# Designing a nanobody against Tateyamaria flavodoxin

The target is flavodoxin from Tateyamaria.

Target sequence: MPITPRPAIFCFSKTGHSRRVADAFACRTGADIVQIEVERYRFPLLWIARAIWDVGRKAAPPLLTGNIVPAQRPWIVAAGPVWANEPAPPLRSVLAGLATLEAPVGVLLTCGRSKEQSNSFATCETVLGRPLAACVSIPNDIEDTEDMDVLLSAFASAMTGRSSLGAA

Starting nanobody, numbered sequentially along the chain: EVQLQESGGGLVQAGGSLRLSCAASGSLFSLNAMGWYRQAPGKQREVVAVIDPGGNTHYVDSVKGRFTISRDNAKNTVYLQMNSLKPEDTAVYYCNVVIFRRGVKAEWGKGTLVTVSS

The two are predicted to dock like this:
């Protein structure tokens, strides 16, 4: 019997924060995680300079994992950190690759402290070329707390739309 | 820009009830998930309950079964019904946008103080 495709999370994480949050979200939703890697950021210390340069240029660096997204995903989430009030450059690359698909796209950002992220979300929508289905930010200091759990549950509900026809 | 005004707090004995209201203005309120947060003295602000645009609700374990979040999209208002209040529920309560659709910007309001005496 054919099985419907699972949702997908395309995750870029350099320090582990975004990956831990993406793992928690995947557990809630059954989504597949695709780890995004960028050659430009693999070398110790040098990656910092390259990241600063790429942020300033609003770059979308090439991805090592390729850019193929399965055709039949019910939704897709791009997950990654905020750097300097912008989505990290590899998220630009992911979102640009998703622009050609019709699946709903959400964004899950991690950040150093609780603050408003409308600029980063607006940038993500601009790169995607259409409205995000939903977006949320998770500050690093609430990782592995009930706060994170509640926010991820709400985000999952927003991405699934109405999954609860059989809500009992 | 969304402006938020919380009300309904007060002093209540343990076991009592309160209903908080949060009026939002100038916003795409109906498109966003809204939440209640609280901040006890000396602690970080924490989420308590979230309600999405479709009415689905999410709660932290410490308030499940006691608190009910609801919304009235026609009035741009979010409510928090708090029953069986405990002293550990004492905090300043705030509302805000939790899950964003479109670049909505919202500043924190002044909050509303809830004090639960033992």
């Amino acid at each position: 019997m054919p099985i419907t495709p699972r949702p997908a999370i395309f995750c870029f994480s350099k320090t582990g924060h975004s990956r831990r949050v993406a793992d928690a979200f995947a557990c809630r939703t059954g989504a597949d995680i695709v780890q995004i890697e960028v050659e430009r950021y693999r070398f110790p210390l040098l990656w910092i300079a390259r990241a600063i340069w790429d942020v300033g240029r609003k770059a979308a660096p090439p991805l090592l994992t390729g850019n193929i997204v399965p055709a039949q995903r019910p939704w897709i989430v791009a997950a990654g950190p905020v750097w300097a009030n912008e989505p990290a450059p590899p998220l630009r690359s992911v979102l640009a690759g998703l622009a050609t698909l019709e699946a709903p796209v959400g964004v899950l950002l991690t950040c150093g402290r609780s603050k408003e992220q409308s600029n980063s979300f607006a940038t993500c929508e601009t790169v995607l070329g259409r409205p995000l289905a939903a977006c949320v930010s998770i500050p690093n200091d609430i990782e592995d707390t009930e706060d994170m759990d509640v926010l991820l549950s709400a985000f999952a509900s927003a991405m699934t739309g109405r999954s609860s026809l059989g809500a009992a | 820009e969304v402006q938020l005004q919380e009300s309904g707090g007060g002093l209540v004995q343990a076991g009592g009830s309160l209903r908080l209201s949060c009026a939002a203005s100038g916003s795409l309120f109906s498109l966003n998930a809204m939440g209640w947060y609280r901040q006890a003295p000396g602690k970080q602000r924490e989420v308590v309950a979230v309600i999405d645009p479709g009415g689905n609700t999410h709660y932290v374990d410490s308030v499940k079964g006691r608190f009910t979040i609801s919304r009235d999209n026609a009035k741009n208002t979010v409510y928090l019904q708090m029953n069986s209040l405990k002293p550990e529920d004492t905090a300043v309560y705030y509302c805000n946008v939790v899950i964003f659709r479109r670049g909505v910007k919202a500043e924190w309001g002044k909050g509303t103080l809830v004090t639960v005496s033992s």

All structures and binding effects described here are computed, and none has been measured.

## CDR3 and the target's strand

Problem, round 1: What follows from L28I in the binder's CDR1, with I99M and R101S in CDR3?

Solution: Predicted affinity falls, and the starting design remains the incumbent. L28 has no stable contact, but I99 rests against target V136, A154 and F155, and R101 hydrogen-bonds to the target backbone at A133 and A158. Flexible methionine may fit less snugly and serine may not reach, though the variant's placement is too uncertain to tell.

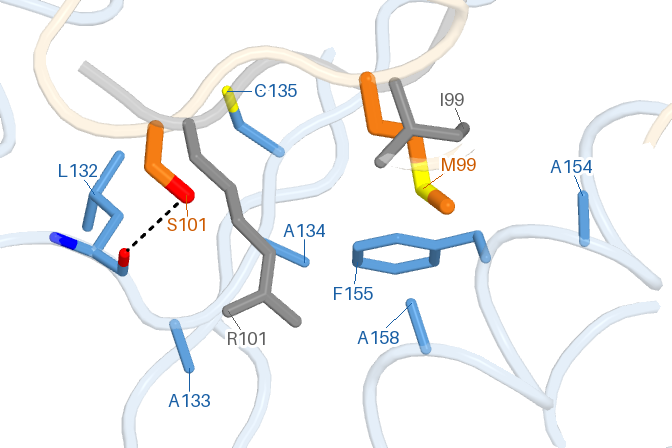
I99M and R101S near target A133, A154, F155 and A158, with old side chains gray, new ones orange and target residues blue. In every panel, a dashed line is a polar contact in that particular model; some don't hold up in repeat predictions, and the text doesn't count them.

Problem, round 2: How does the binder fare with H58F in CDR2, plus I99F and R101G?

Solution: The modelled interaction gets much weaker, with no reliable pose. The incumbent's H58 lies against target S153 and A154 and hydrogen-bonds to S157. Phenylalanine keeps a ring but cannot make that bond. Added bulk at 99 and the missing side chain at 101 could also contribute.

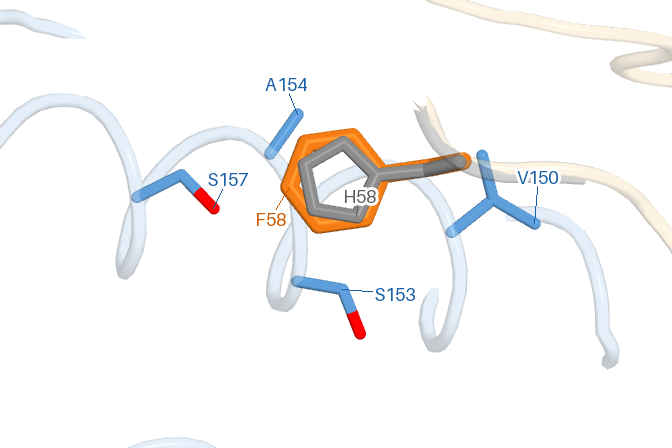
H58F laid onto the earlier pose, beside target S153, A154 and S157.

Problem, round 3: What about V50M in CDR2, together with I99V and F100E?

Solution: Predicted affinity decreases sharply, and the binder cannot be placed with confidence. Binder V50 normally touches target V150 and A154, while F100 meets target F121 and pairs backbone to backbone with C135. Glutamate puts a charge against that aromatic ring, and valine at 99 offers less nonpolar surface. Either could be costly.

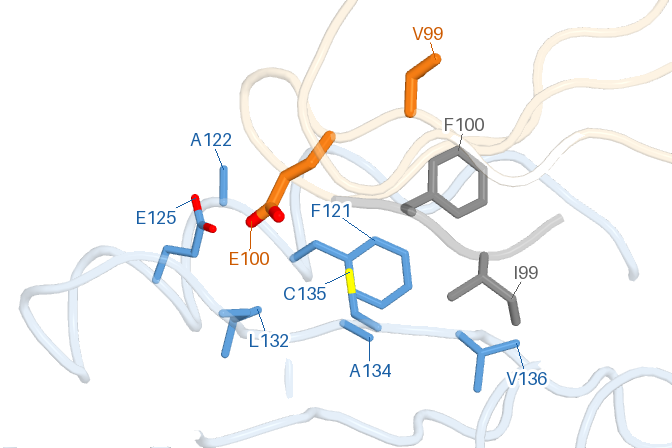
I99V and F100E laid onto the earlier pose, near target F121, C135 and V136.

Problem, round 4: What happens when CDR3 takes F100R, R101F and K105T?

Solution: Predicted affinity rises, and this variant becomes the incumbent. R100 keeps the contact with target F121 and the backbone bond to C135, and adds a salt bridge to E116. Arginine suits such a spot because its hydrocarbon stem can pack while its tip carries charge. F101 gives up the old hydrogen bonds and leans on target R162, while T105, like the lysine before it, only grazes target E116 and S118. The salt bridge is a plausible source of the gain, but it is not tested alone.

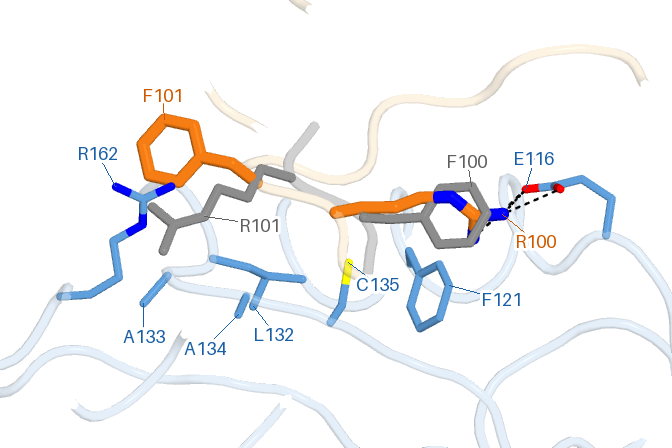
F100R and R101F among target E116, F121, C135 and R162.

## The CDR3 tip and its surroundings

Problem, round 5: Where do V50W and H58N in CDR2, with R102K in CDR3, take the design?

Solution: Predicted affinity falls steeply, and no dependable complex emerges. Tryptophan may crowd the place where V50 meets target A154, and asparagine lacks the ring of H58. R102 sits against target P131 and bonds to L132 through its backbone, which lysine could in principle also do.

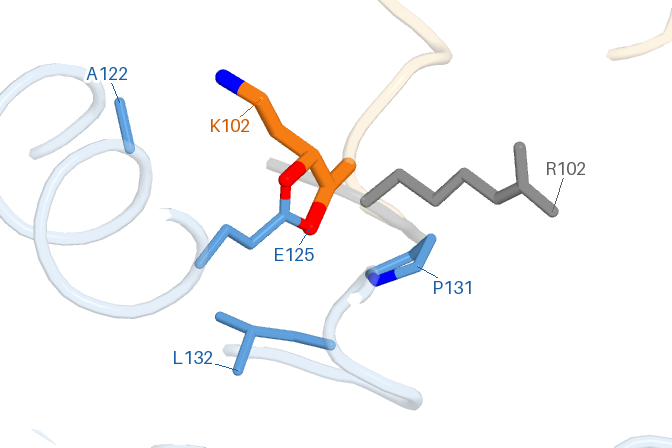
R102K near target E125, P131 and L132.

Problem, round 6: What is the effect of F101W, R102L and T105Y, all in CDR3?

Solution: The result is a far weaker modelled interaction and an uncertain pose. The larger ring at 101 may not fit beside target R162. Leucine removes a charge near target P131, and tyrosine adds bulk where T105 hardly reaches the target.

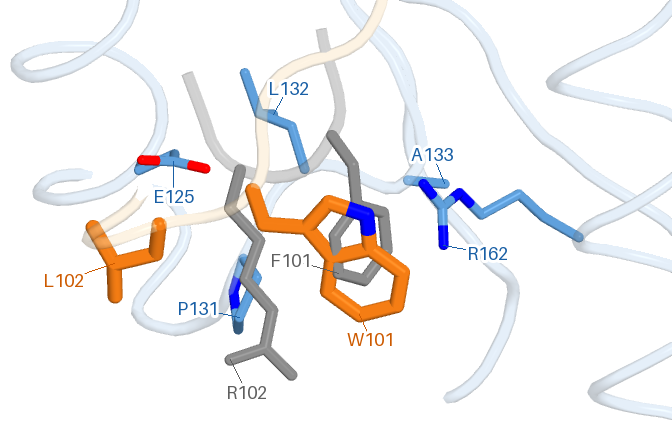
F101W and R102L near target P131, L132 and R162.

Problem, round 7: How do D52Y in CDR2 and F101S and T105L in CDR3 compare with the incumbent?

Solution: Predicted affinity is much lower, and the docking is unresolved. Binder D52 only brushes target S157, and T105 is similarly peripheral. The clearest likely loss is the ring that F101 lays against target R162.

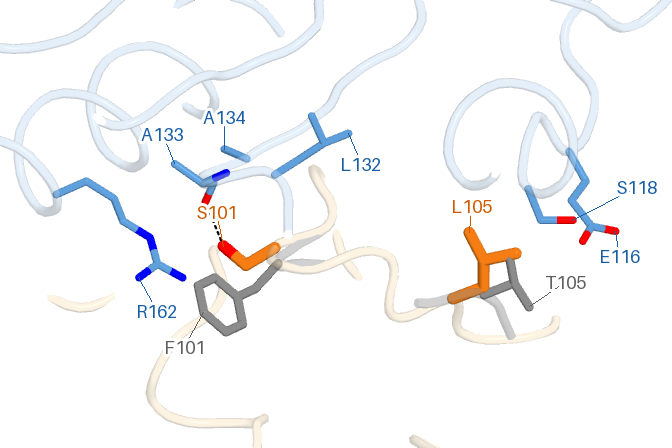
F101S and T105L with target E116, S118 and R162.

Problem, round 8: And if the replacements are D52G in CDR2 with V98N and F101I in CDR3?

Solution: Again predicted affinity decreases greatly, without a trustworthy pose. Isoleucine is nonpolar but offers target R162 no flat face. Asparagine brings a polar group to where V98 skims the target's hydrophobic V136 and L151, and glycine may loosen CDR2.

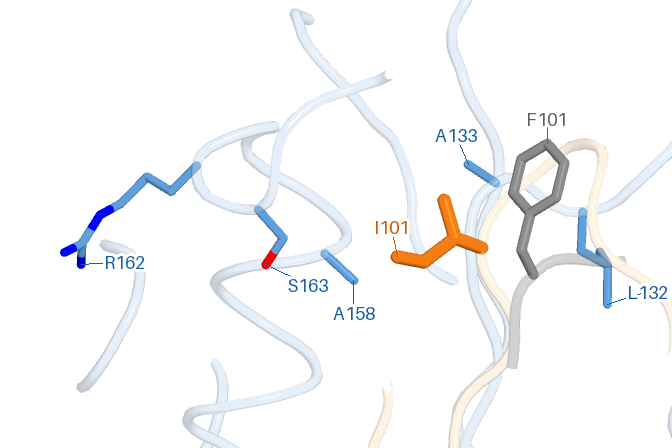
F101I near target A133, A158 and R162.

## CDR2 and the helix bearing target S157

Problem, round 9: What comes of H58W and Y59L in CDR2, combined with R102G in CDR3?

Solution: The modelled interaction gets much stronger, and all three replacements enter the incumbent. W58 trades the hydrogen bond to target S157 for packing across S153, A154 and S157, whose small side chains leave room for a broad ring. L59, like the tyrosine it replaces, makes only glancing contact. G102 loses target P131 but keeps the backbone bond to L132, and neighbouring G103 gains a backbone bond to target E125. A more flexible loop may allow this, though the credit cannot be divided.

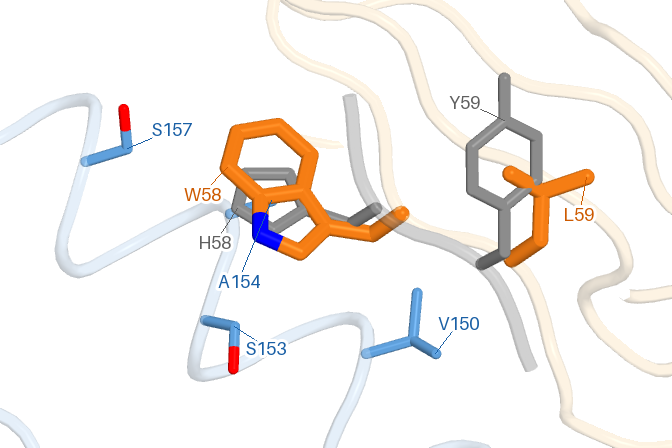
H58W and Y59L beside target V150, S153, A154 and S157.

Problem, round 10: What do V50I in CDR2 and R100D and T105F in CDR3 do?

Solution: Predicted affinity falls a long way, and the binder adopts a different pose. Its I50 now touches target I52 instead of V150, D100 hydrogen-bonds to target N140, and F105 moves from target S118 to G112. In the old pose, aspartate would put a negative charge near target E116 in place of the salt bridge, which may explain the move.

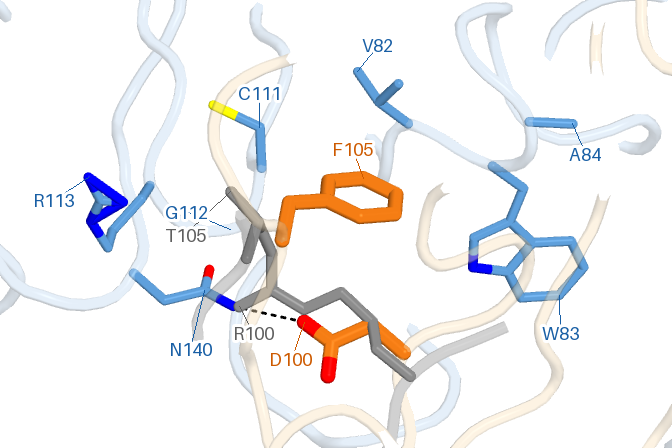
R100D and T105F near target G112 and N140, with the earlier binder laid onto the variant's pose.

Problem, round 11: How does CDR2 respond to V50D, D52I and W58Y?

Solution: A large decrease in predicted affinity follows, with no well-defined pose. Aspartate puts charge where V50 meets the target's nonpolar V150. Isoleucine cannot make the hydrogen bond that binder D52 now forms with target S157, and tyrosine offers the helix a smaller ring.

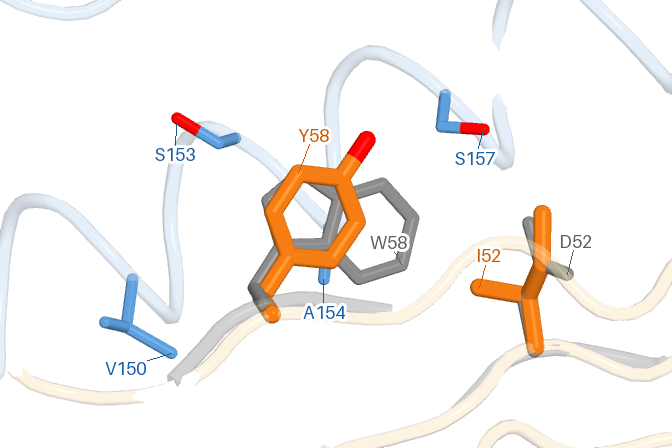
W58Y and D52I laid onto the earlier pose, near target S153, A154 and S157.

Problem, round 12: What results from W58F in CDR2 alongside R100F and F101S in CDR3?

Solution: The modelled interaction weakens greatly, and its geometry is uncertain. Phenylalanine at 100 cannot form the salt bridge to target E116. Serine probably forfeits the packing of F101 on target A133 and R162, and the ring at 58 shrinks too.

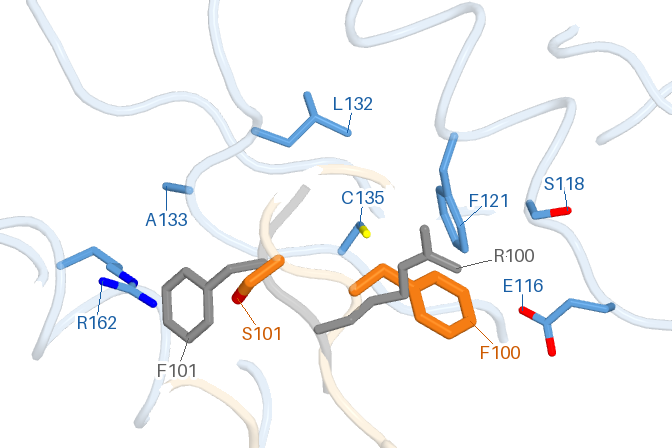
R100F and F101S laid onto the earlier pose, among target E116, F121, A133 and R162.

Problem, round 13: Suppose each CDR changes, with L31F, W58Y and I99Q. What then?

Solution: Predicted affinity drops heavily, and the binder finds no convincing position. L31 is only at the fringe of target R162, and W58Y again reduces the ring on the helix. Glutamine is a strong suspect, since it puts a polar amide against target V136, A154 and F155.

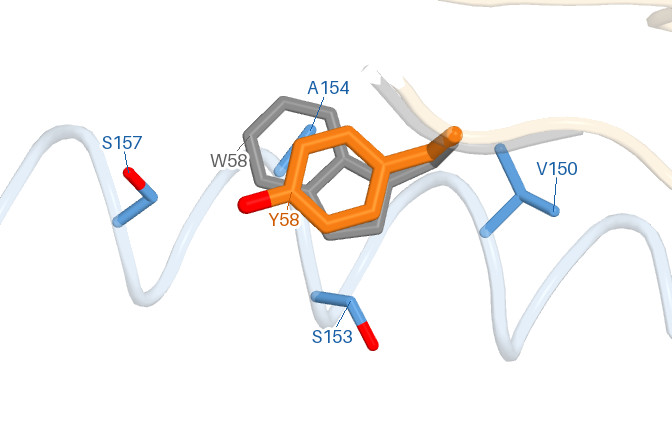
W58Y laid onto the earlier pose, beside target S153, A154 and S157.

## CDR3 and the helix bearing target F121

Problem, round 14: What happens when W58H and G102R restore earlier residues and G103I joins them in CDR3?

Solution: Predicted affinity increases, making this the incumbent. I103 exchanges the backbone bond to target E125 for packing on S118, F121 and E125, surface that glycine has no side chain to cover. H58 regains its bond to target S157, F101 adds target A134 and A158, and T105 switches from packing on target S118 to hydrogen-bonding with it. These gains apparently outweigh the costs: V50 loses target V150, and R102 loses the bond to L132 and sits near the like-charged target R162. Only Y59L and G103I separate this design from that of round 4, so its lead over that design belongs to one or both.

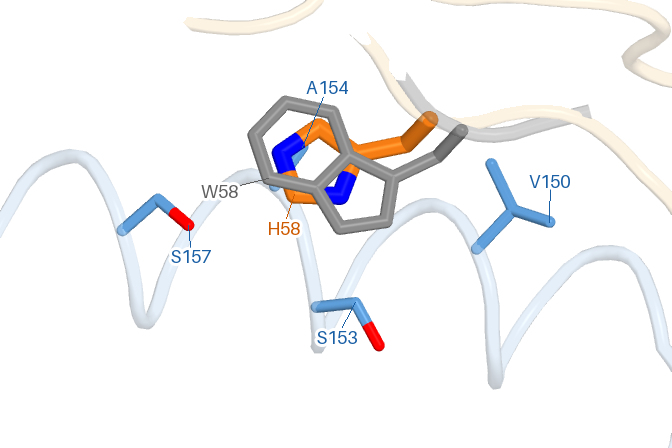
W58H with target V150, S153, A154 and S157.

Problem, round 15: How does the design take V50D in CDR2 with V98T and V104R in CDR3?

Solution: Predicted affinity falls markedly, leaving the pose in doubt. V98 and V104 have only marginal contacts, which explain little. As in round 11, aspartate at 50 introduces charge against a nonpolar surface, here target A154.

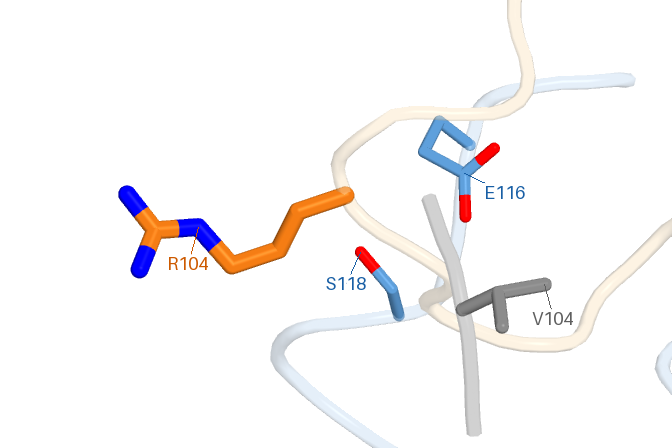
V104R laid onto the earlier pose, near target E116 and S118.

Problem, round 16: What do R100F, I103R and A106Y bring to CDR3?

Solution: The modelled interaction becomes far weaker. F100 keeps target F121 and the backbone bond to C135, but the salt bridge to E116 disappears. Y106 also loses the backbone bond that A106 makes to E116. R103 touches target F121 and A122 but no longer S118 or E125. Losing both links to E116 probably matters more than the new contact between binder V47 and target L151.

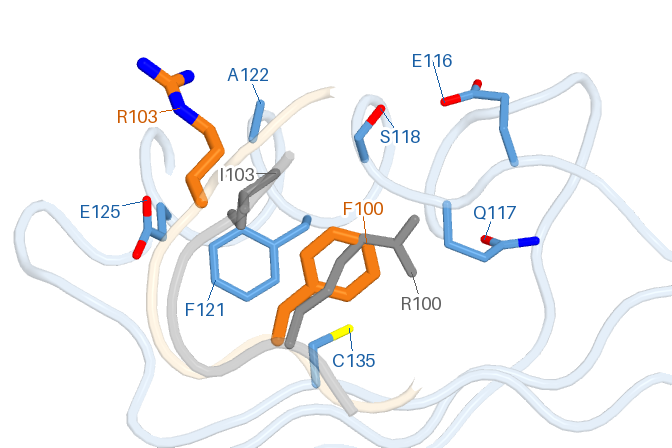
R100F and I103R near target E116, S118, F121, A122 and E125.

## What this target wants from a binder

The best design comes from round 14 and carries Y59L, F100R, R101F, G103I and K105T. Its predicted affinity is far above that of the start, and its interface is modelled with confidence.

Final sequence: EVQLQESGGGLVQAGGSLRLSCAASGSLFSLNAMGWYRQAPGKQREVVAVIDPGGNTHLVDSVKGRFTISRDNAKNTVYLQMNSLKPEDTAVYYCNVVIRFRIVTAEWGKGTLVTVSS

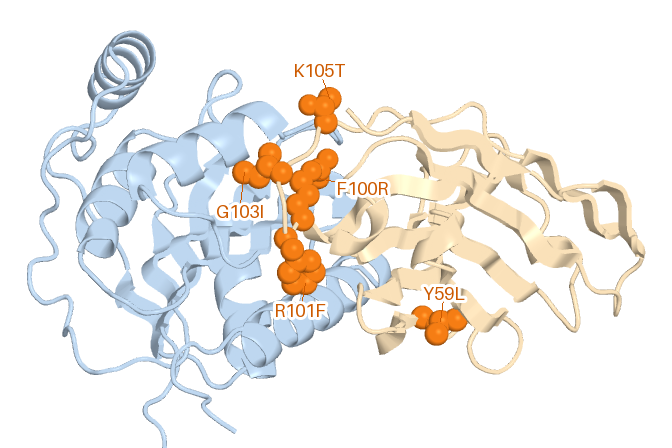
The whole final complex, with the target pale blue, the binder pale orange and side chains that differ from the start as orange spheres.

The predictions favor a CDR3 with isoleucine at 99 against target V136, A154 and F155, and arginine at 100 reaching E116 while its backbone pairs with C135. They also favor phenylalanine at 101 against target A134, A158 and R162, and nonpolar isoleucine at 103 over F121. Small T105 and A106 supply hydrogen bonds to target S118 and E116.

In CDR2, the favored residues are compact valine at 50 and histidine or tryptophan at 58, near target A154. Leucine at 59 is retained, though its light contacts do not explain any benefit. The framework extends the interface, with binder Q44, V47, V60 and D61 meeting target D141, E146, D147 and V150.

The predictions argue against extra bulk or charge at 50, replacing I99, an acid at 100, and giving up the salt bridge at 100 or the phenylalanine at 101. Because every round combines replacements, these preferences are inferences from recurring patterns.